A shallow-looking chemical task can be a demanding one: a binder has to cover the leucine, phenylalanine, alanine and methionine side chains of a largely helical surface while accommodating the arginines and lysine among them. The target presenting this surface is the ArnR1-like winged helix-turn-helix domain-containing protein from a Candidatus Bathyarchaeota archaeon, and the binder is a 119-residue nanobody.

Target sequence: MAVNKSSGNSHRGRLDIISDILEASRRKVRKTQLMYRCNLSFKQVEHYLGFLLERKLLCHVDGDPCTFKITSKGERFLQAYKSLLRLMG

Starting nanobody: QVQLVESGGGLVQAGGSLRLSCTASGRTDGLVFMAWFRQAPGKEREFLATVFWEDGDTYYMDSVKGRFTISRDKGKNTVYLQMDSLKPEDTAVYYCTAIVVGKGVKTYWGQGTQVTVSS

Folding the sequences together gives this model.
């Protein structure tokens, strides 16, 4: 997996996309809400949801496979990533 | 807290390779990322690569992708930077960073290790 340094243009790195999804999922969210809020295609959201669920950064809620929420592990990832971004300048 | 000790720097000919190591000690529970930065003379510090500590997933700047490889050994609390196809412009002090999340977020830096690539 690779991350490009963001300069505020349209080419987001994987860490930026992961961070956006985790931020949007602080309250439970549906798949289509993630697509809108994070500017993701259907293929992209499926890819990232699969990755995030596998790593346990997100979890399903309400017994519904289309509803997600950030986990405690995901919160720690997000906090650390924001700190890393400040170091990157 | 957390102490970071880098090693493996030195003088190398262009086209050569070096492997840097950084060992974290102290209160390393909550470690989320370890990263490598470098700072060349007269330039700003530059991010190179990071590893997500728990899973080992890696992320690179484009400028070093394909030439540099970050890896980690959780058992030794050690992160590595394998640097291949070195160029004179890679000459810099290389710094290890650890980002630890407990009650807050804390960032730790190593002392740095000099890498000098001669033409």
């Amino acid at each position: 997996m690779a991350v490009n340094k963001s300069s505020g243009n349209s080419h987001r790195g994987r860490l930026d996309i992961i961070s956006d999804i985790l931020e949007a999922s602080r309250r439970k969210v549906r798949k289509t809400q993630l697509m809108y809020r994070c500017n993701l295609s259907f293929k992209q959201v499926e890819h990232y949801l699969g990755f995030l669920l596998e790593r346990k950064l997100l979890c399903h809620v309400d017994g519904d496979p289309c509803t997600f929420k950030i986990t405690s592990k995901g919160e720690r990832f997000l906090q650390a990533y924001k700190s890393l971004l400040r170091l990157m300048g | 807290q957390v102490q970071l000790v880098e090693s493996g720097g030195g003088l190398v000919q262009a086209g050569g390779s070096l492997r840097l190591s950084c060992t974290a000690s102290g209160r390393t529970d909550g470690l989320v990322f370890m990263a490598w930065f470098r700072q060349a003379p007269g330039k700003e510090r530059e991010f190179l690569a990071t590893v997500f500590w728990e899973d080992g997933d890696t992320y690179y700047m484009d400028s070093v992708k394909g030439r540099f490889t970050i890896s980690r050994d959780k058992g030794k609390n050690t992160v590595y930077l394998q640097m291949d196809s070195l160029k004179p412009e890679d000459t810099a002090v290389y710094y290890c960073t650890a980002i630890v999340v407990g009650k807050g977020v804390k960032t730790y830096w190593g002392q740095g290790t000099q890498v000098t690539v001669s033409s």

Every structure and effect described here is predicted, and none rests on a binding measurement. Numbering runs sequentially along each chain, without an antibody scheme. Mutated residues belong to the nanobody, and the residues they touch belong to the target. Each mutant is made from and compared with the template, the best design so far.

The first mutant changes tyrosine 59 to isoleucine in CDR2, where the tyrosine lies against the target's Val3 and Leu15. It scores below the template. Ile59 meets Phe51 and Phe77 instead and the pose shifts, so that some other contacts form while the binder's Thr50 and Val101 lose partners. The rearrangement may cost more than it returns.

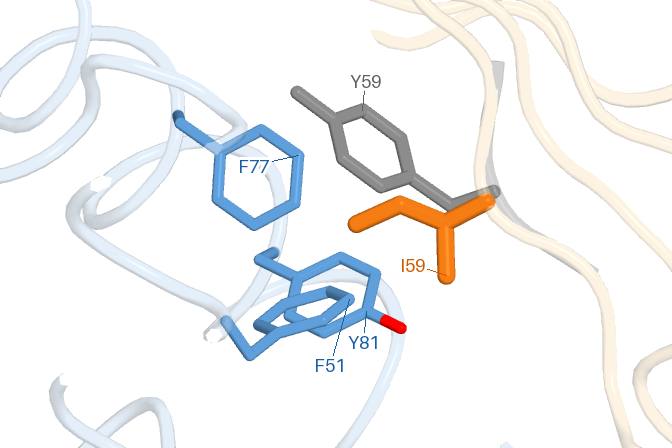
Tyrosine 59 to isoleucine near target Phe51, Phe77 and Tyr81, with the old binder overlaid on the new pose, the old side chain gray, the new one orange and target residues blue. Only one of the repeated predictions is pictured each time, with dashes for its possible hydrogen bonds; only those that persist from model to model count as bonds in the text.

Three mutations come together: phenylalanine 33 to tyrosine, threonine 58 to tryptophan and valine 105 to histidine. Phe33 in CDR1 contacts the target's Phe77, Ala80, Tyr81 and Leu84, Thr58 in CDR2 grazes Met1 and Ala2, and Val105 in CDR3 touches Gln79. This mutant is far less likely to bind, by the model. It cannot be placed reliably on the target, and no single mutation can be blamed from this result alone.

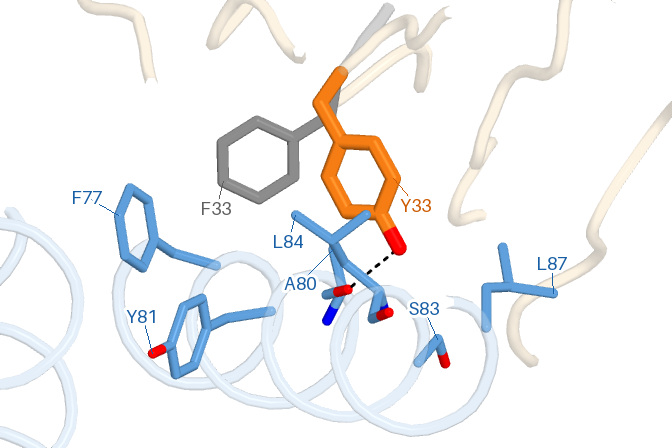
Phenylalanine 33 to tyrosine, with target Phe77, Ala80, Tyr81 and Leu84.

Changing tyrosine 59 to leucine replaces the ring that rests on the target's Val3 and Leu15. The mutation is computed to be unfavorable. Leu59 keeps Leu15 and reaches Ile18 and Phe51, all suitable partners, so the contacts do not readily explain the loss.

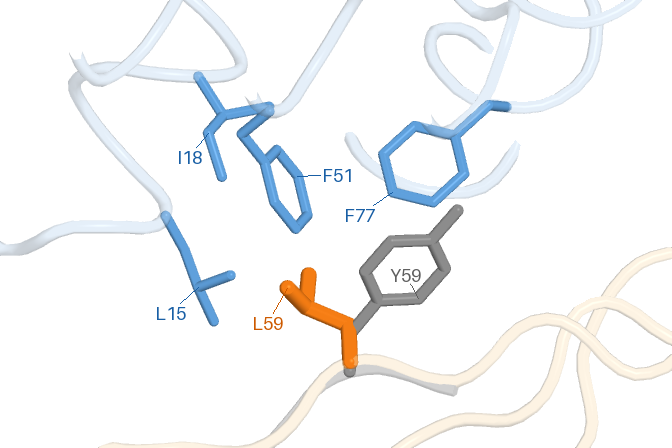
Tyrosine 59 to leucine near target Leu15, Ile18 and Phe51, with the old binder overlaid on the new pose.

In CDR3, valine 101 to tryptophan enlarges a residue that touches the target's Arg76, Gln79 and Ala80. The mutant scores about level with the template, which is retained. Trp101 contacts Arg76 and Gln79 but not Ala80, suggesting that the large ring finds little extra surface to cover.

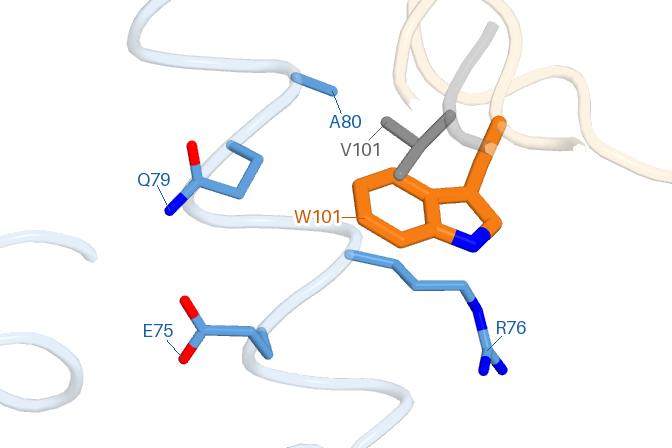
Valine 101 to tryptophan beside target Arg76, Gln79 and Ala80.

Valine 32 to aspartate puts a charge in CDR1 where the valine sits against the target's Phe77 and Ala80. The result is expected to be a weaker binder. Asp32 keeps Ala80 and forms a salt bridge with Arg76, but leaves Phe77. The ion pair probably fails to repay the lost nonpolar contact and the cost of stripping water from a carboxylate.

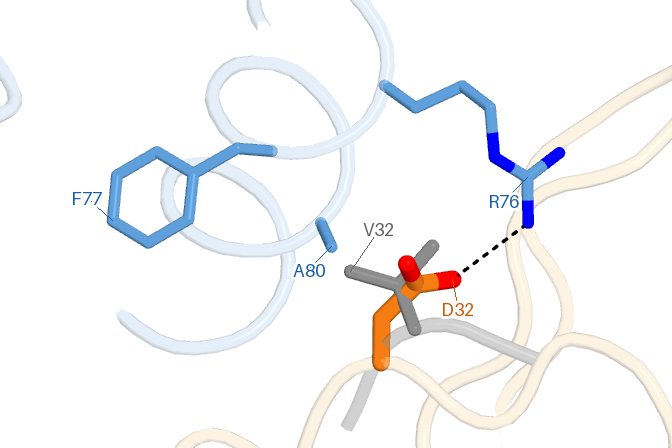
Valine 32 to aspartate, with target Arg76, Phe77 and Ala80.

The next mutation, isoleucine 99 to methionine, alters a CDR3 contact with the target's Ala80 and Leu84. It scores below the template. Met99 holds both partners and adds Ser83 and Leu87, so a longer reach is not enough. One possible cost is immobilizing a flexible chain in place of a stiffer, branched one.

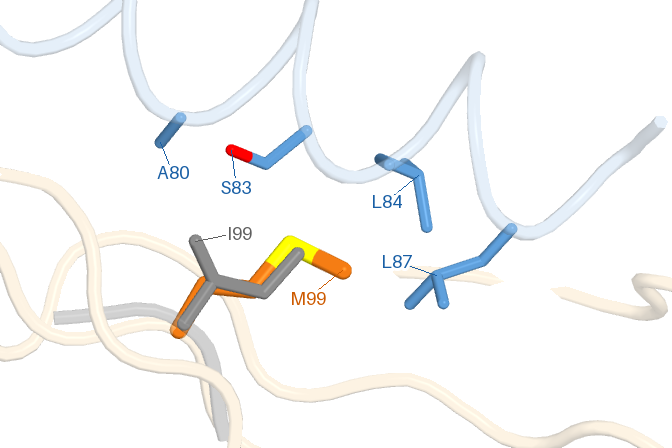
Isoleucine 99 to methionine against target Ala80, Ser83, Leu84 and Leu87.

Another mutant combines phenylalanine 33 to tyrosine, threonine 58 to isoleucine and valine 101 to tryptophan. In the template, Phe33 lies among the target's Phe77, Ala80, Tyr81 and Leu84, Thr58 skims Met1 and Ala2, and Val101 meets Arg76, Gln79 and Ala80. The combination is computed to be highly unfavorable, and no dependable pose emerges. Since Trp101 alone is neutral, suspicion falls on the other two, especially Tyr33, which both triple mutants share.

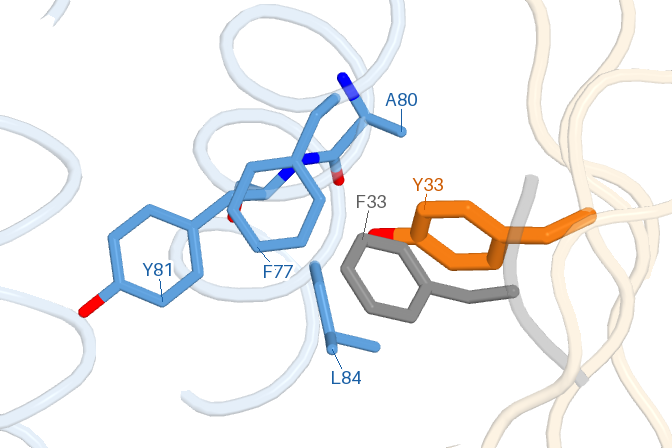
Phenylalanine 33 to tyrosine among target Phe77, Ala80, Tyr81 and Leu84.

Phenylalanine 52 to tryptophan, glutamate 54 to aspartate and glycine 104 to threonine are made together. In CDR2, Phe52 touches the target's Leu57 and Phe77 and Glu54 forms a salt bridge with Lys73, while Gly104 in CDR3 has no lasting partner. The mutant is expected to be a stronger binder and becomes the template, with all three mutations carried forward. Trp52 adds Leu15, Ile18 and Phe51 to the old contacts, and the binder's Asp55 also gains Phe51. Asp54 only brushes Lys73, and Thr104 still has no steady contact. Wider nonpolar coverage is a plausible reason, though no mutation is isolated.

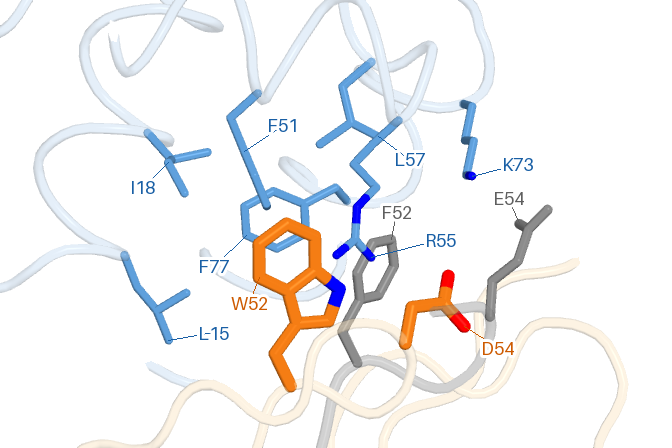
Phenylalanine 52 to tryptophan and glutamate 54 to aspartate, with target Leu15, Ile18, Phe51, Leu57, Lys73 and Phe77.

Tyrosine 59 to asparagine replaces a ring that, in this template, lies against the target's Met1 and Met88. The mutant scores far below the template. The nanobody adopts a different pose, with Asn59 just grazing Gly13. Together with the isoleucine and leucine results, this suggests that the tyrosine helps orient the binder and that a small polar group is a particularly poor substitute.

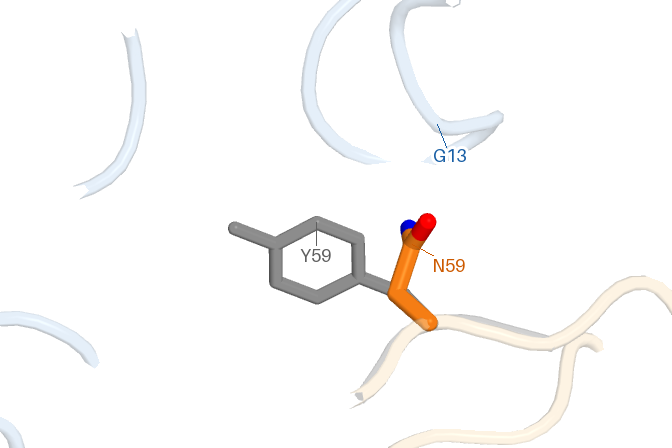
Tyrosine 59 to asparagine near target Gly13, with the old binder overlaid on the new pose.

Phenylalanine 33 to isoleucine removes a ring that now touches the target's Leu15 as well as Phe77, Ala80, Tyr81 and Leu84. By the model, this mutant is much less likely to bind. Ile33 retains only Ala80 and Leu84, and the pose shifts. A new salt bridge from the binder's Asp57 to the target's Arg55 apparently cannot replace the lost aromatic packing.

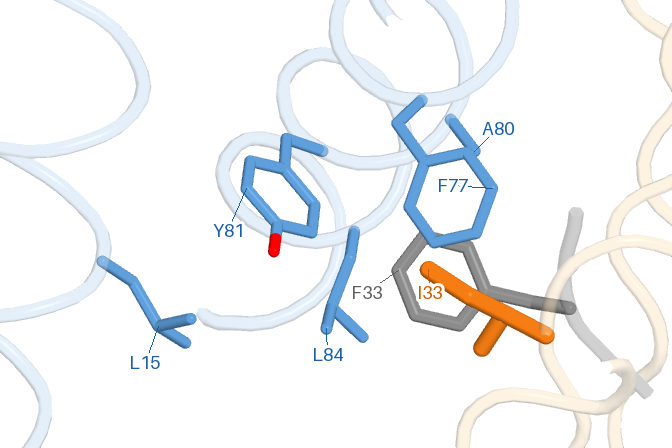
Phenylalanine 33 to isoleucine, with target Leu15, Phe77, Ala80, Tyr81 and Leu84.

The same ring, with the same partners, is exchanged in phenylalanine 33 to proline. A far weaker binder is expected. Pro33 scarcely reaches Ala80, and in the shifted pose the binder's Val32 loses Phe77 while Trp52 trades Phe51 and Leu57 for Tyr81. Proline probably leaves the space unfilled and may also distort CDR1.

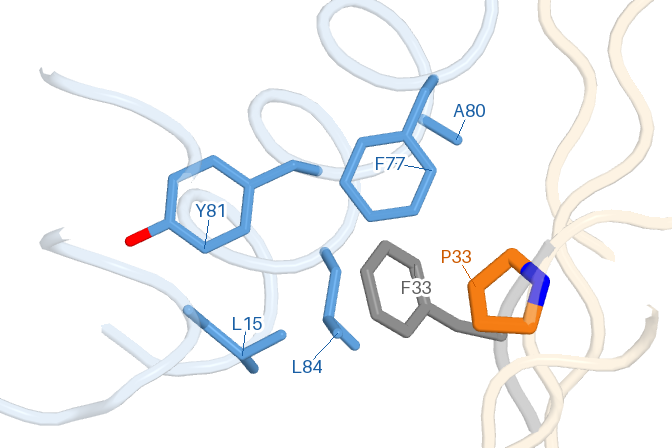
Phenylalanine 33 to proline, with target Leu15, Phe77, Ala80, Tyr81 and Leu84.

Threonine 50 to methionine lengthens a CDR2 side chain that touches the target's Leu84. The change is computed to be unfavorable. Met50 keeps Leu84 and adds Leu15, but the binder's Val32 comes away from Phe77, hinting that added bulk disturbs the neighboring packing.

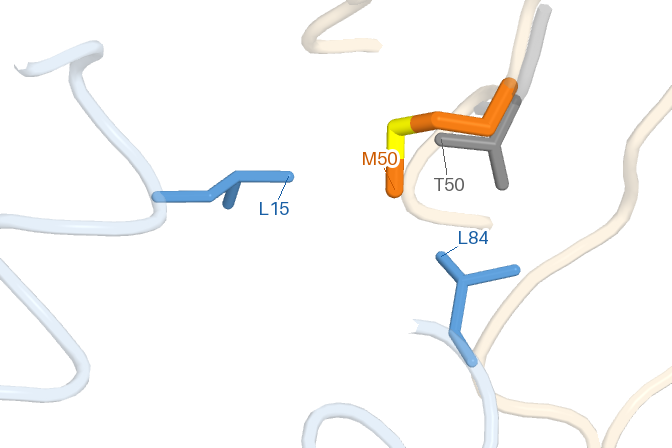
Threonine 50 to methionine beside target Leu15 and Leu84.

Phenylalanine 33 to tyrosine is now made alone, adding a hydroxyl to the ring that contacts the target's Leu15, Phe77, Ala80, Tyr81 and Leu84. It scores far below the template and yields no trustworthy placement. The hydroxyl likely lacks room or a hydrogen-bond partner in this nonpolar cluster. This mutation could therefore suffice to explain both triple mutants that contain it.

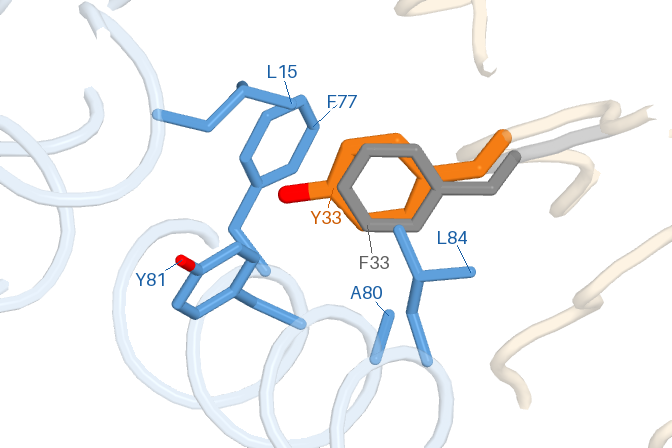
Phenylalanine 33 to tyrosine, with target Leu15, Phe77, Ala80, Tyr81 and Leu84.

Next door, valine 32 to tryptophan replaces the small side chain on the target's Phe77 and Ala80. Binding is far less likely, by the model, and the pose is too uncertain to assign contacts. The indole may simply be too large. Taken with the aspartate result, this suggests a position suited to something both compact and nonpolar.

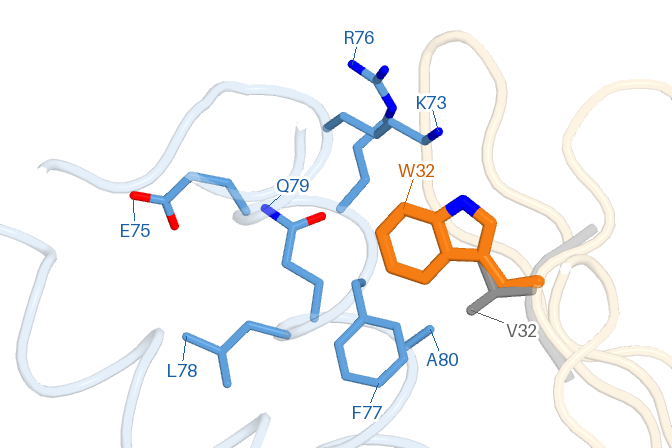
Valine 32 to tryptophan near target Arg76, Phe77 and Ala80, with the mutant overlaid on the template's pose.

Aspartate 55 to leucine removes a CDR2 charge from a residue that touches the target's Phe51 and forms a salt bridge with the target's Arg55. The mutation is computed to be favorable and joins the template. Leu55 lies against both residues, and the binder's Asp54 gains a salt bridge with Lys73. Leucine probably suits the phenyl ring and the hydrocarbon stem of the arginine better than a carboxylate does, and the neighboring ion pair may help.

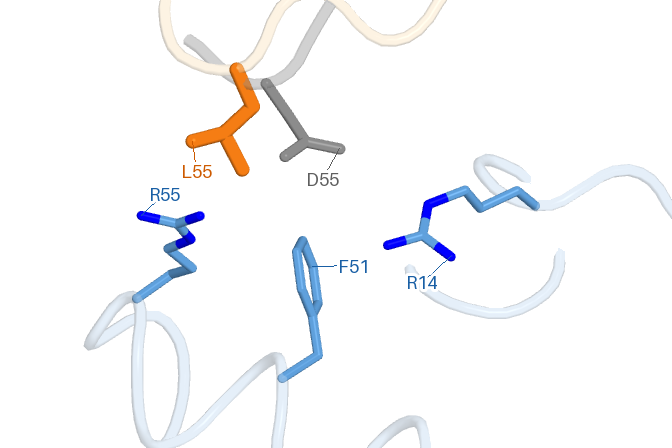
Aspartate 55 to leucine, with target Arg14, Phe51 and Arg55.

Phenylalanine 33 to leucine puts an aliphatic group where the ring meets the target's Phe77, Ala80, Tyr81 and Leu84. This mutant is expected to be a weaker binder. Leu33 holds only Ala80 and Leu84, and although the binder's Phe37 and Asp57 gain contacts, its Val32 and Trp52 lose some. Hydrophobicity alone seems insufficient without the reach to Phe77 and Tyr81.

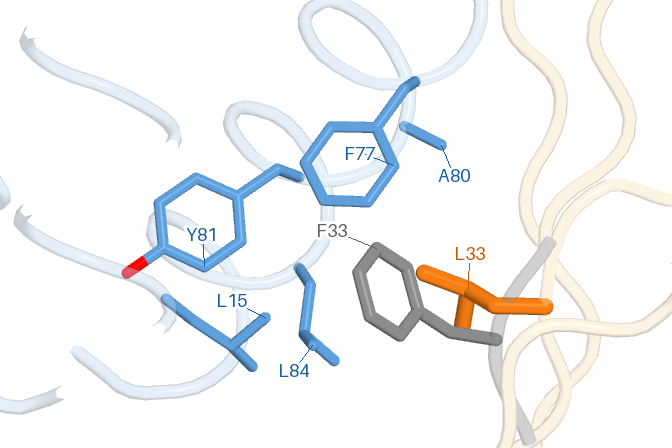
Phenylalanine 33 to leucine among target Phe77, Ala80, Tyr81 and Leu84.

Tryptophan 52 to alanine cuts back a side chain spanning the target's Leu15, Ile18, Phe51, Leu57 and Phe77. The mutant scores above the template and replaces it. Ala52 makes only glancing contact with Leu15 and Phe77, but the binder's Phe33 gains Leu15, its Leu55 gains Leu57, and its Asp54 forms a backbone hydrogen bond to the target's Arg55. With Leu55 present, removing the indole may let the surrounding residues settle closer. Whatever tryptophan contributes in the earlier setting, it is dispensable in this one.

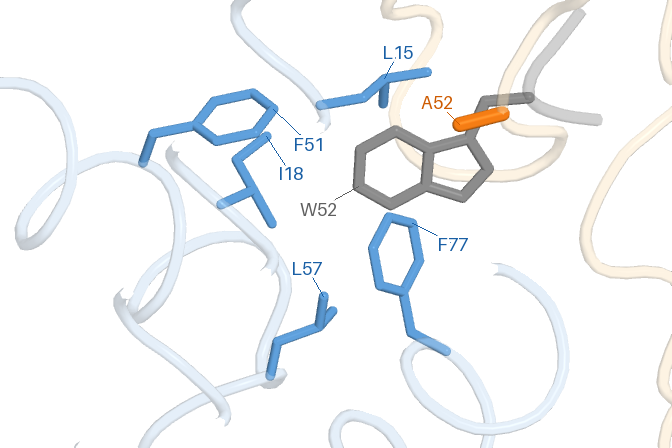
Tryptophan 52 to alanine, with target Leu15, Ile18, Phe51, Leu57 and Phe77.

Isoleucine 99 to leucine moves the branch point of a side chain that now touches the target's Ala80, Ser83 and Leu84. The change is computed to be roughly neutral, and the template keeps isoleucine. Leu99 adds Leu87, and the binder's Val105 picks up Ala80 and Ser83. Either branched residue appears to fit, with no evident benefit from the extra contacts.

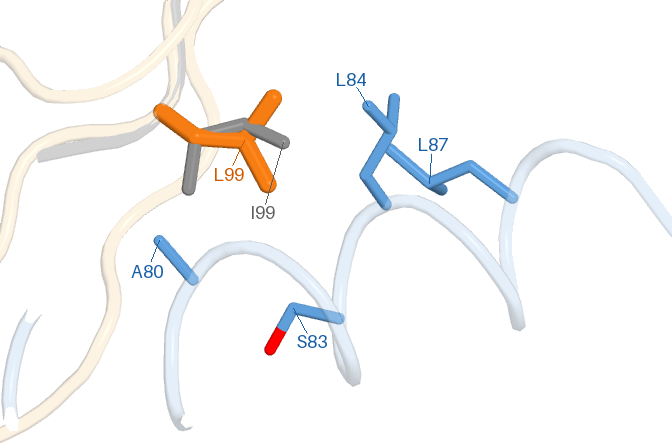
Isoleucine 99 to leucine against target Ala80, Ser83, Leu84 and Leu87.

The best design overall carries phenylalanine 52 to alanine, glutamate 54 to aspartate, aspartate 55 to leucine and glycine 104 to threonine. It scores far above the starting nanobody, and its interface is predicted with confidence.

Final nanobody: QVQLVESGGGLVQAGGSLRLSCTASGRTDGLVFMAWFRQAPGKEREFLATVAWDLGDTYYMDSVKGRFTISRDKGKNTVYLQMDSLKPEDTAVYYCTAIVVGKTVKTYWGQGTQVTVSS

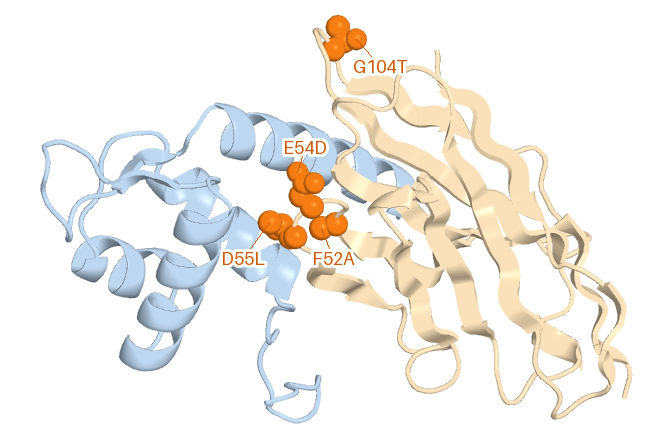
The whole final complex, with the target pale blue, the binder pale orange and side chains that differ from the start as orange spheres.

Against this target, the predictions favor a binder built around Phe33, whose unsubstituted ring covers the target's Leu15, Phe77, Ala80, Tyr81 and Leu84. Around it they favor a compact nonpolar Val32, a small Thr50, an aromatic Tyr59 and isoleucine or leucine at position 99. Position 101 accepts valine or tryptophan. The framework residues Phe37, Phe47 and Trp109 cover the target's Leu87 and Met88, although no mutant tests them.

In CDR2, the preferred arrangement pairs a small Ala52 with a nonpolar Leu55 lying on the target's Phe51, Arg55, Leu57 and Phe77. The binder's Asp54 and Asp57 meet the target's Lys73 and Arg14, respectively, but the separate worth of these salt bridges, like that of Thr104, is unknown. The predictions disfavor a hydroxyl or the loss of the aromatic ring at position 33, aspartate or great bulk at 32, methionine at 50 or 99, and smaller residues at 59. They give no consistent reward for extra contacts or salt bridges, particularly where these come at the expense of packing on the target's Phe77.